A methionine on a helix of the target, an Hpt domain-containing protein from Neorhodopirellula lusitana, lies against a cluster of side chains from the 75-residue starting minibinder. All structures and outcomes here are predicted, and none comes from a measurement.

Target: MTDEMVQRFSVALARLAGDEDLLIAMATMVTDDAPEVIVRLEQQLEQTEMEEAAASAHKLKGMLSTFETDSPVAELEEVVHAARGGNSRQASESFQACRAPIHELLREIAALKN

Starting binder: SSRLVRKFLKHLKRIAEERLEEISEDDVELAVRFMIRYLPPEELKKVKEVVEKYKDIGEIFLELIKILKEYVRSQ

Folding the sequences together gives this model.
């Protein structure tokens, strides 16, 4: 891992007792699995399936929390909360606000695999 | 690989040692995802049985550790 990667994910690495191989294994799991969860969440929001959308947003938040607990991951809690309340407009708007930063985070995580 | 599984087992044991009563659904989900990806199919039946049998998150976590320990010893 580069010095920049170590600095970016220093908290995640510390949680793993500095084990870079384990961090890379976690990165592999998340980058393989998260894209389909995002697609599912987007479809559920579009189709106003709010209970399912809440579950998908919660799952996505949990997956990404290995690597980041603040923005943009923290904003997924707003998506979960709005969806659980049946507020489809707010759920969609909240996800749209963090969507691009979440994809950026996934690209950073994917870089760990190199 | 057997080495990666041993590292993950060590990590889960550390979590149980440090904060067993604070284990969350996220901790269990991470363990399950790792095991699905890195263990052979015959072990996954045991994972499913544990998740379905127990209701308590801490008990599930400890049982997943047992599955990993037995797997590592069999290698």

Each trial edits the best binder so far, called the parent.

Problem. Arg14 to Asp, Asp26 to Glu and Leu30 to Phe replace a hydrogen bond to the backbone of target Arg15 and packing on target Gly62 and Met26. Which way does predicted binding move?

Solution. Sharply downward, so the parent stays. Glu26 hydrogen-bonds to target His58 and Phe30 packs more broadly, but Asp14 loses contact. The missing backbone bond or the bulky ring may be responsible; neither is isolated.

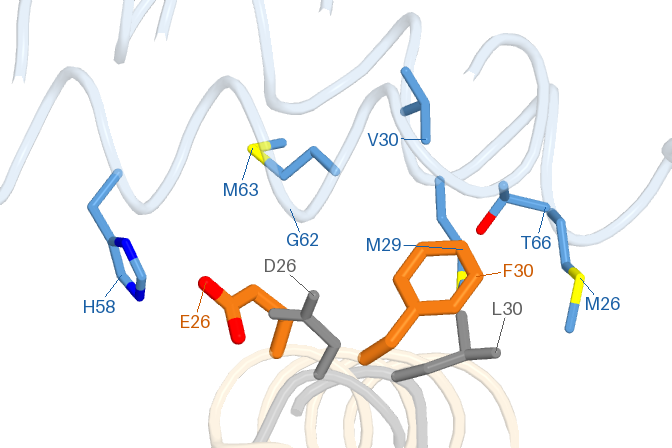
Leu30 to Phe and Asp26 to Glu, old side chains gray and new orange, with target Met26, His58 and Thr66 in blue. Only one of the repeated predictions is pictured each time, with dashes for its possible hydrogen bonds; the discussion ignores those that don't recur across predictions.

Problem. Binder Arg33 touches target Met63, while binder Arg37 touches target Met29 and pairs with Asp32. Do Arg33 to Phe and Arg37 to Lys leave binding intact?

Solution. Yes, predicted binding improves, and both are kept. Phe33 covers target Met29, Val30, Asp33 and Met63, and Lys37 forms a salt bridge with target Asp33. A ring plausibly suits this largely nonpolar patch, though the edits share the credit.

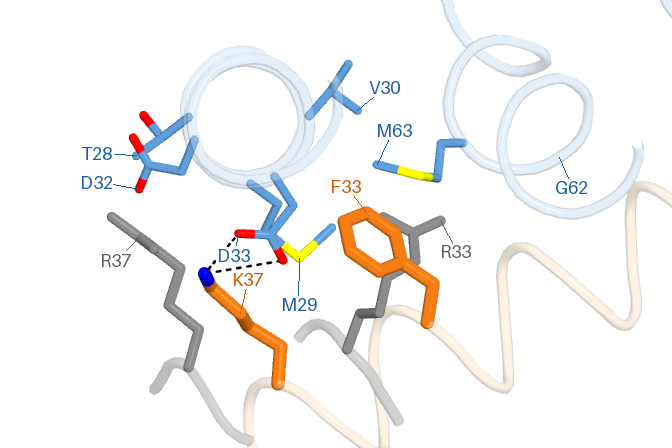
Arg33 to Phe and Arg37 to Lys, with target Met29, Val30, Asp33 and Met63.

Problem. Binder Phe34 rests on target Met29. Following Phe34 to Trp, how does the variant compare with the parent?

Solution. It is predicted to bind far worse and is dropped. Trp34 also reaches target Met26, but binder Leu4 leaves target Leu22, and hydrogen bonds to target His58 disappear. The larger ring probably disturbs how the binder sits.

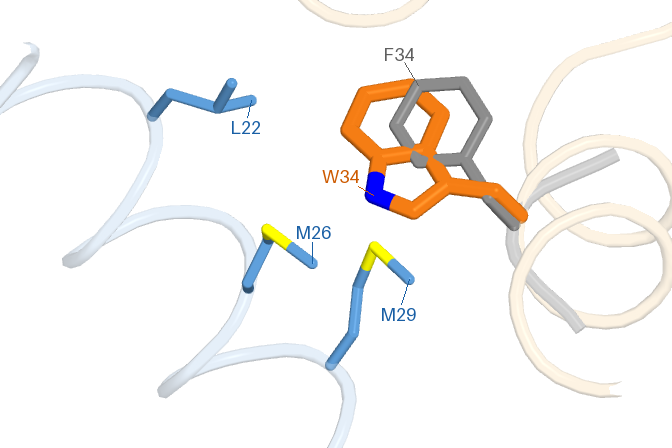
Phe34 to Trp, with target Leu22, Met26 and Met29.

Problem. Phe33 to Gln, Phe34 to Leu and Lys37 to Tyr replace side chains gathered on target Met29, including the partner of target Asp33. In which direction does binding change, if any?

Solution. Steeply downward in the prediction, and the parent stays. No reliable pose emerges, so new contacts are unknown. Losing both phenylalanines and a salt bridge may remove the binder's anchor.

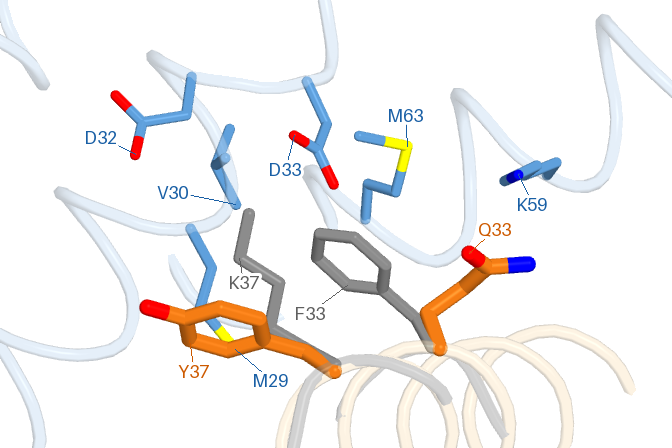
Lys37 to Tyr and Phe33 to Gln, laid onto the parent's pose, with target Met29, Asp33 and Met63.

Problem. Binder Glu25 hydrogen-bonds to target His58 and pairs with target Arg84. Does Glu25 to Leu preserve binding?

Solution. No, modelled binding weakens, and the edit is dropped. Leu25 still touches His58 but can form neither polar bond, which suggests that packing alone is insufficient here.

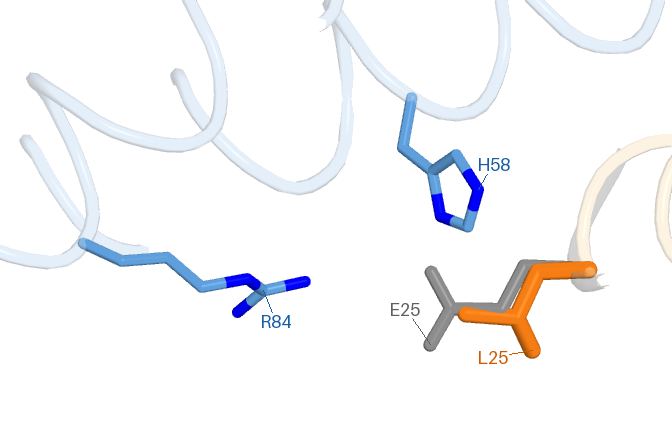
Glu25 to Leu, with target His58 and Arg84.

Problem. Binder Asp26 touches target Ser65 and forms a salt bridge with target Lys61. After Asp26 to Thr, how does the binder compare?

Solution. It is expected to bind worse, so Asp26 stays. Thr26 only grazes the target, and being neutral, it likely gives up a useful attraction to Lys61.

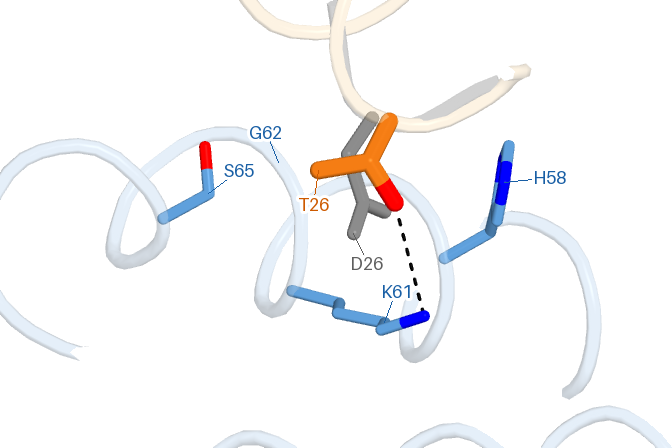
Asp26 to Thr, with target His58, Lys61, Gly62 and Ser65.

Problem. Binder Ile36 makes no lasting target contact. For Ile36 to Arg, what is the direction of any change?

Solution. Upward: predicted binding improves, and Arg36 is kept. It lies near target Lys59, a like charge, so the contacts do not explain the gain.

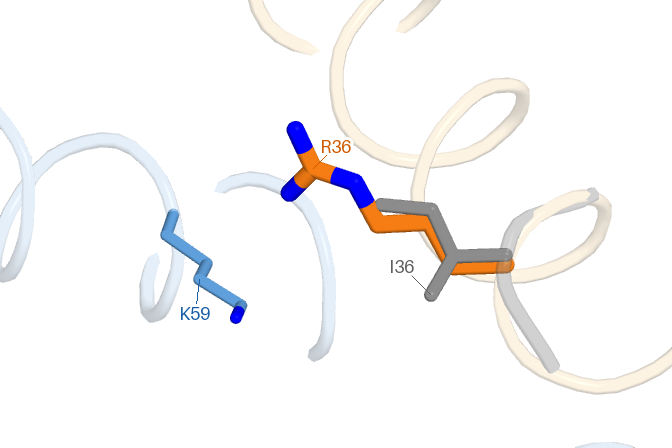
Ile36 to Arg, with target Lys59.

Problem. Binder Lys7 pairs with target Asp19, and binder Lys37 with target Asp33 beside Met29. Does binding withstand Lys7 to Phe and Lys37 to Tyr?

Solution. No, computed binding suffers greatly, and both are dropped. The binder takes a different pose, with Phe7 on target Leu22, Ala25, Met26 and Met29, and Tyr37 by target His58, Lys61 and Ser65. The salt bridges may have held the helices in register.

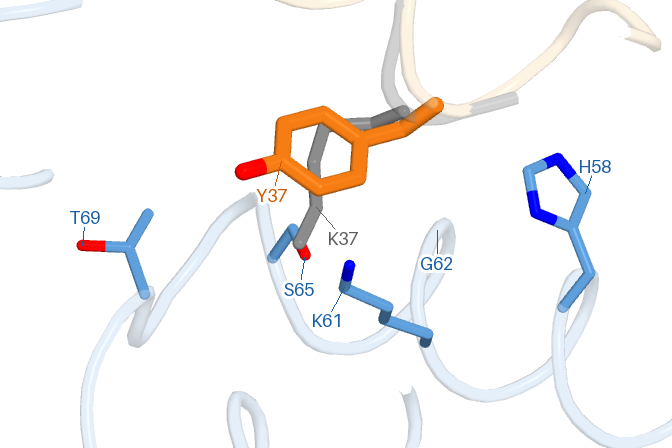
Lys37 to Tyr, with the parent laid onto the variant's pose, beside target His58, Lys61 and Ser65.

Problem. Binder Leu30 leans on target Met26. Following Leu30 to Asn, how does binding compare with the parent's?

Solution. It is predicted to be stronger, and Asn30 is carried forward. Its amide hydrogen-bonds to target Thr66 and the Gly62 backbone, while binder Phe8 picks up target Met26. A small polar side chain apparently satisfies groups that leucine cannot.

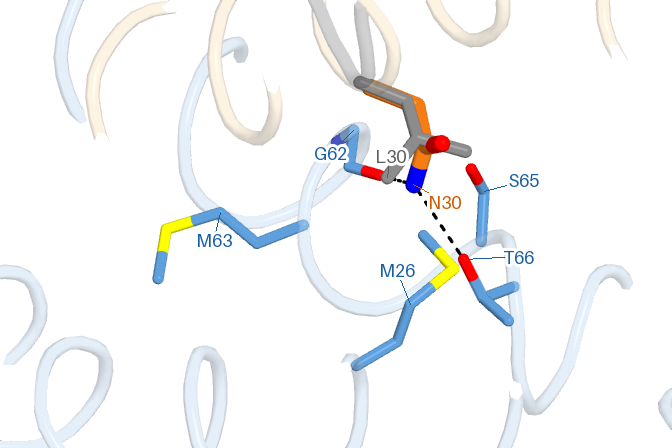
Leu30 to Asn, with target Met26, Gly62 and Thr66.

Problem. Binder Leu4 touches target Leu22 and Ala25; binder Arg14 holds the target's Arg15 backbone and touches Ala17. Which way do Leu4 to Trp and Arg14 to Gly move binding?

Solution. Far downward in the prediction, so the parent stays. Trp4 trades target Ala25 for Met29, and Gly14 has no steady contact. Losing Arg14 again accompanies a large drop, though tryptophan's bulk or glycine's flexibility could contribute.

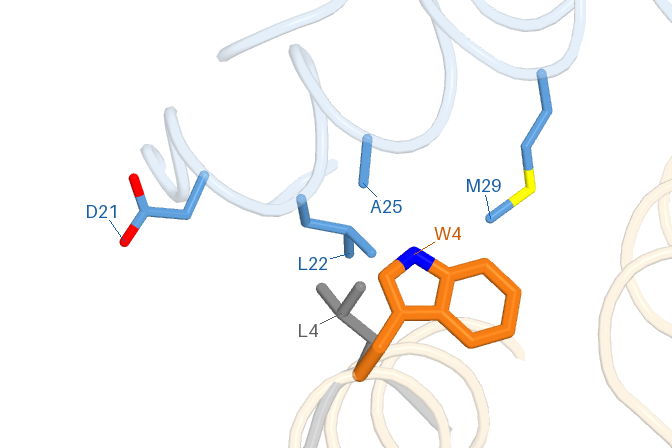
Leu4 to Trp, with target Leu22, Ala25 and Met29.

Problem. Binder Leu4 meets target Leu22 and Ala25, binder Tyr38 meets target Met29, and binder Ile15 has no steady partner. Do Leu4 to Ile, Ile15 to Val and Tyr38 to Leu leave binding intact?

Solution. Yes, modelled binding improves, and all three are kept. Ile4 retains Ala25, Leu38 retains Met29, and Val15 stays out of contact. Binder Lys7, Asp26 and Phe34 gain contacts with target Leu22, His58 and Val30, respectively. Compact side chains may let the helices settle, but no single edit can be credited.

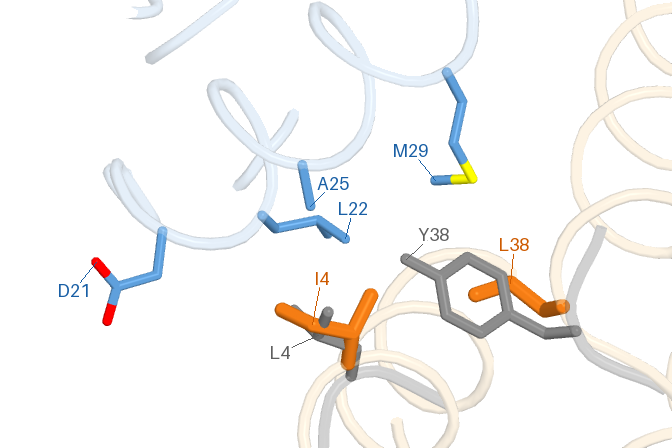
Leu4 to Ile and Tyr38 to Leu, with target Leu22, Ala25 and Met29.

Problem. Binder Glu29 lies against target His58. After Glu29 to Gly, how does the variant compare?

Solution. It is predicted to bind comparably, and the parent stays. Gly29 scarcely reaches the target, suggesting that the glutamate's packing contributes little.

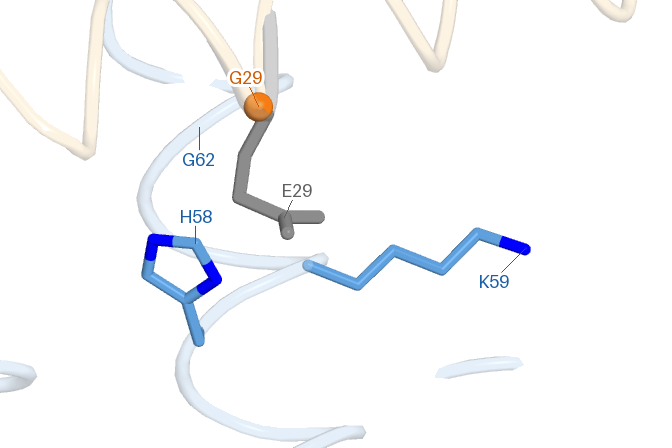
Glu29 to Gly, with target His58, Lys59 and Gly62.

Problem. Binder Glu29 touches target His58, binder Lys37 meets target Met29 and Asp33, and binder Arg73 has no steady contact. Do Glu29 to Val, Lys37 to Arg and Arg73 to Glu shift binding either way?

Solution. No clear shift is predicted, and none is kept. Val29 touches target His58, Lys59 and Gly62, Arg37 pairs with target Asp32 and Asp33, and Glu73 remains uninvolved. Either positive side chain seems adequate at position 37.

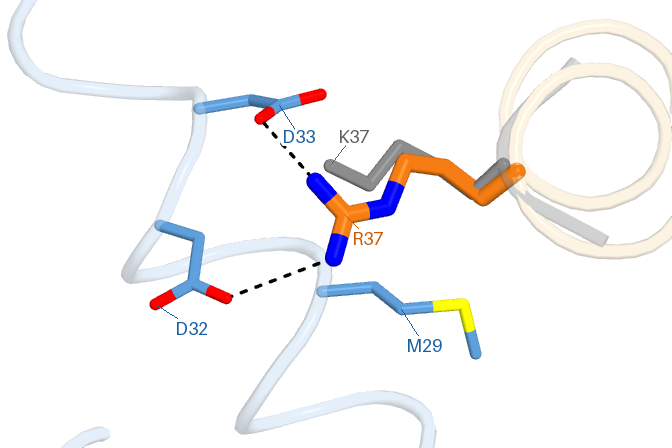
Lys37 to Arg, with target Met29, Asp32 and Asp33.

Problem. Does Glu29 to Tyr, which puts a ring where the acid touches target His58, preserve binding?

Solution. Yes, computed binding is essentially unchanged, and the parent stays. Tyr29 lies on target His58 and Lys59 without evident benefit, so this position appears permissive.

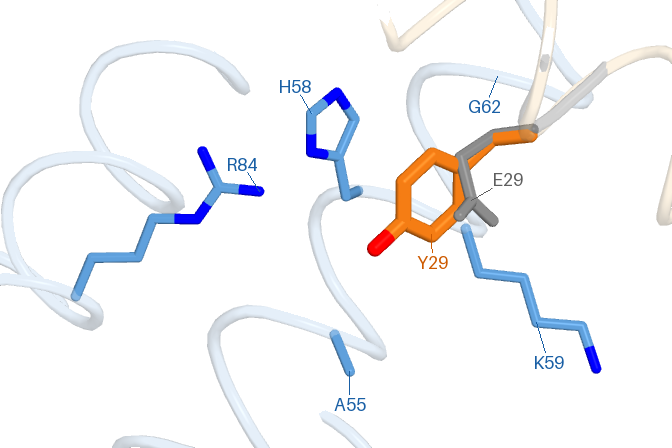
Glu29 to Tyr, with target His58 and Lys59.

Problem. Binder Lys7 pairs with target Asp19 and touches Leu22; binder His11 and Glu29 touch target Leu16 and His58, respectively. Following Lys7 to His, His11 to Gln and Glu29 to Asp, how does the binder compare?

Solution. It is expected to bind worse and is dropped. His7 hydrogen-bonds to Asp19, Gln11 keeps Leu16, and Asp29 hydrogen-bonds to His58 in place of binder Asp26. The lost salt bridge is a plausible cause, though not an isolated one.

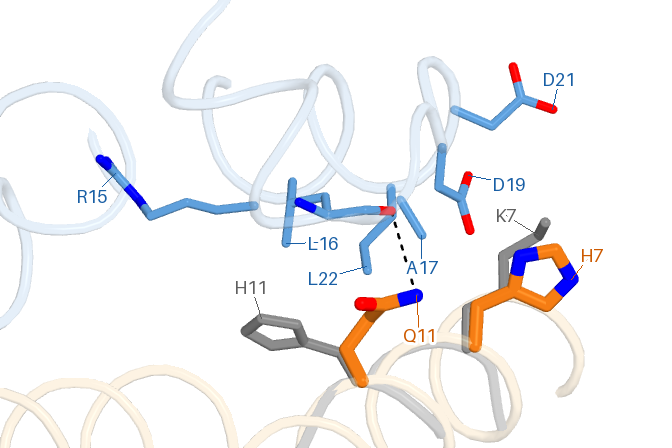
His11 to Gln and Lys7 to His, with target Leu16, Asp19 and Leu22.

Problem. Binder Asp26 bonds with target His58 and Lys61, and binder Asn30 with target Gly62 and Thr66. For Asp26 to Glu with Asn30 to Thr, which way does binding move?

Solution. Neither way appreciably, by prediction, so the parent stays. Glu26 keeps the Lys61 salt bridge, and Thr30 hydrogen-bonds to target Ser65 and the Gly62 backbone. The chemistry that matters is probably conserved.

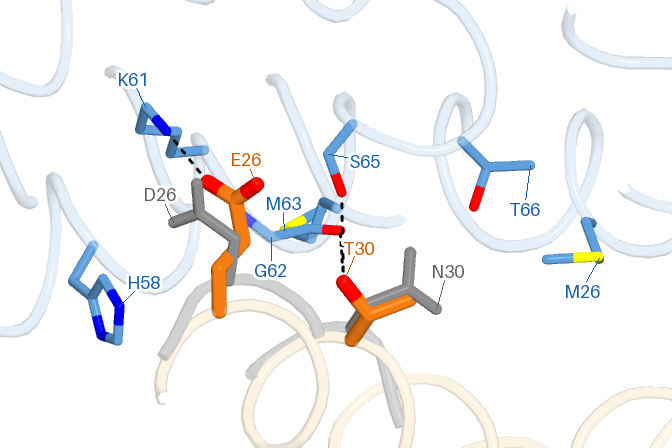
Asp26 to Glu and Asn30 to Thr, with target Lys61, Gly62, Ser65 and Thr66.

The best design carries Ile4, Val15, Asn30, Phe33, Arg36, Lys37 and Leu38. It has a confidently modelled interface and is predicted to bind far better than the start.

Final binder: SSRIVRKFLKHLKRVAEERLEEISEDDVENAVFFMRKLLPPEELKKVKEVVEKYKDIGEIFLELIKILKEYVRSQ

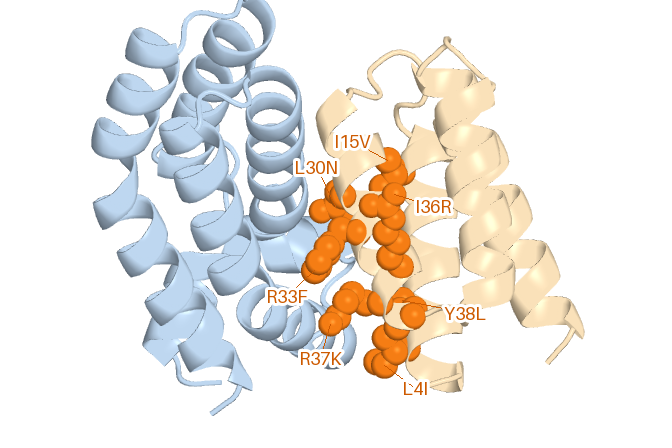
The final complex, target pale blue and binder pale orange, with side chains that differ from the start as orange spheres.

The predictions favor a nonpolar center: binder Phe33, Phe34 and Leu38 over target Met26, Met29, Val30 and Met63, with an aliphatic residue at binder position 4 against target Ala25. Alongside it, they favor a small hydrogen-bonding residue at binder position 30, facing the target's Gly62 backbone.

Around that center they favor matched charges, with acids at binder positions 25 and 26 for target Arg84 and Lys61, and positive side chains at 7 and 37 for target Asp19 and Asp33. Binder Arg14 appears worth keeping for its backbone hydrogen bond, Arg36 helps for unclear reasons, and position 29 tolerates variety. The predictions disfavor tryptophan at 34, neutral replacements for the paired acids, and combinations that trade salt bridges for aromatic bulk.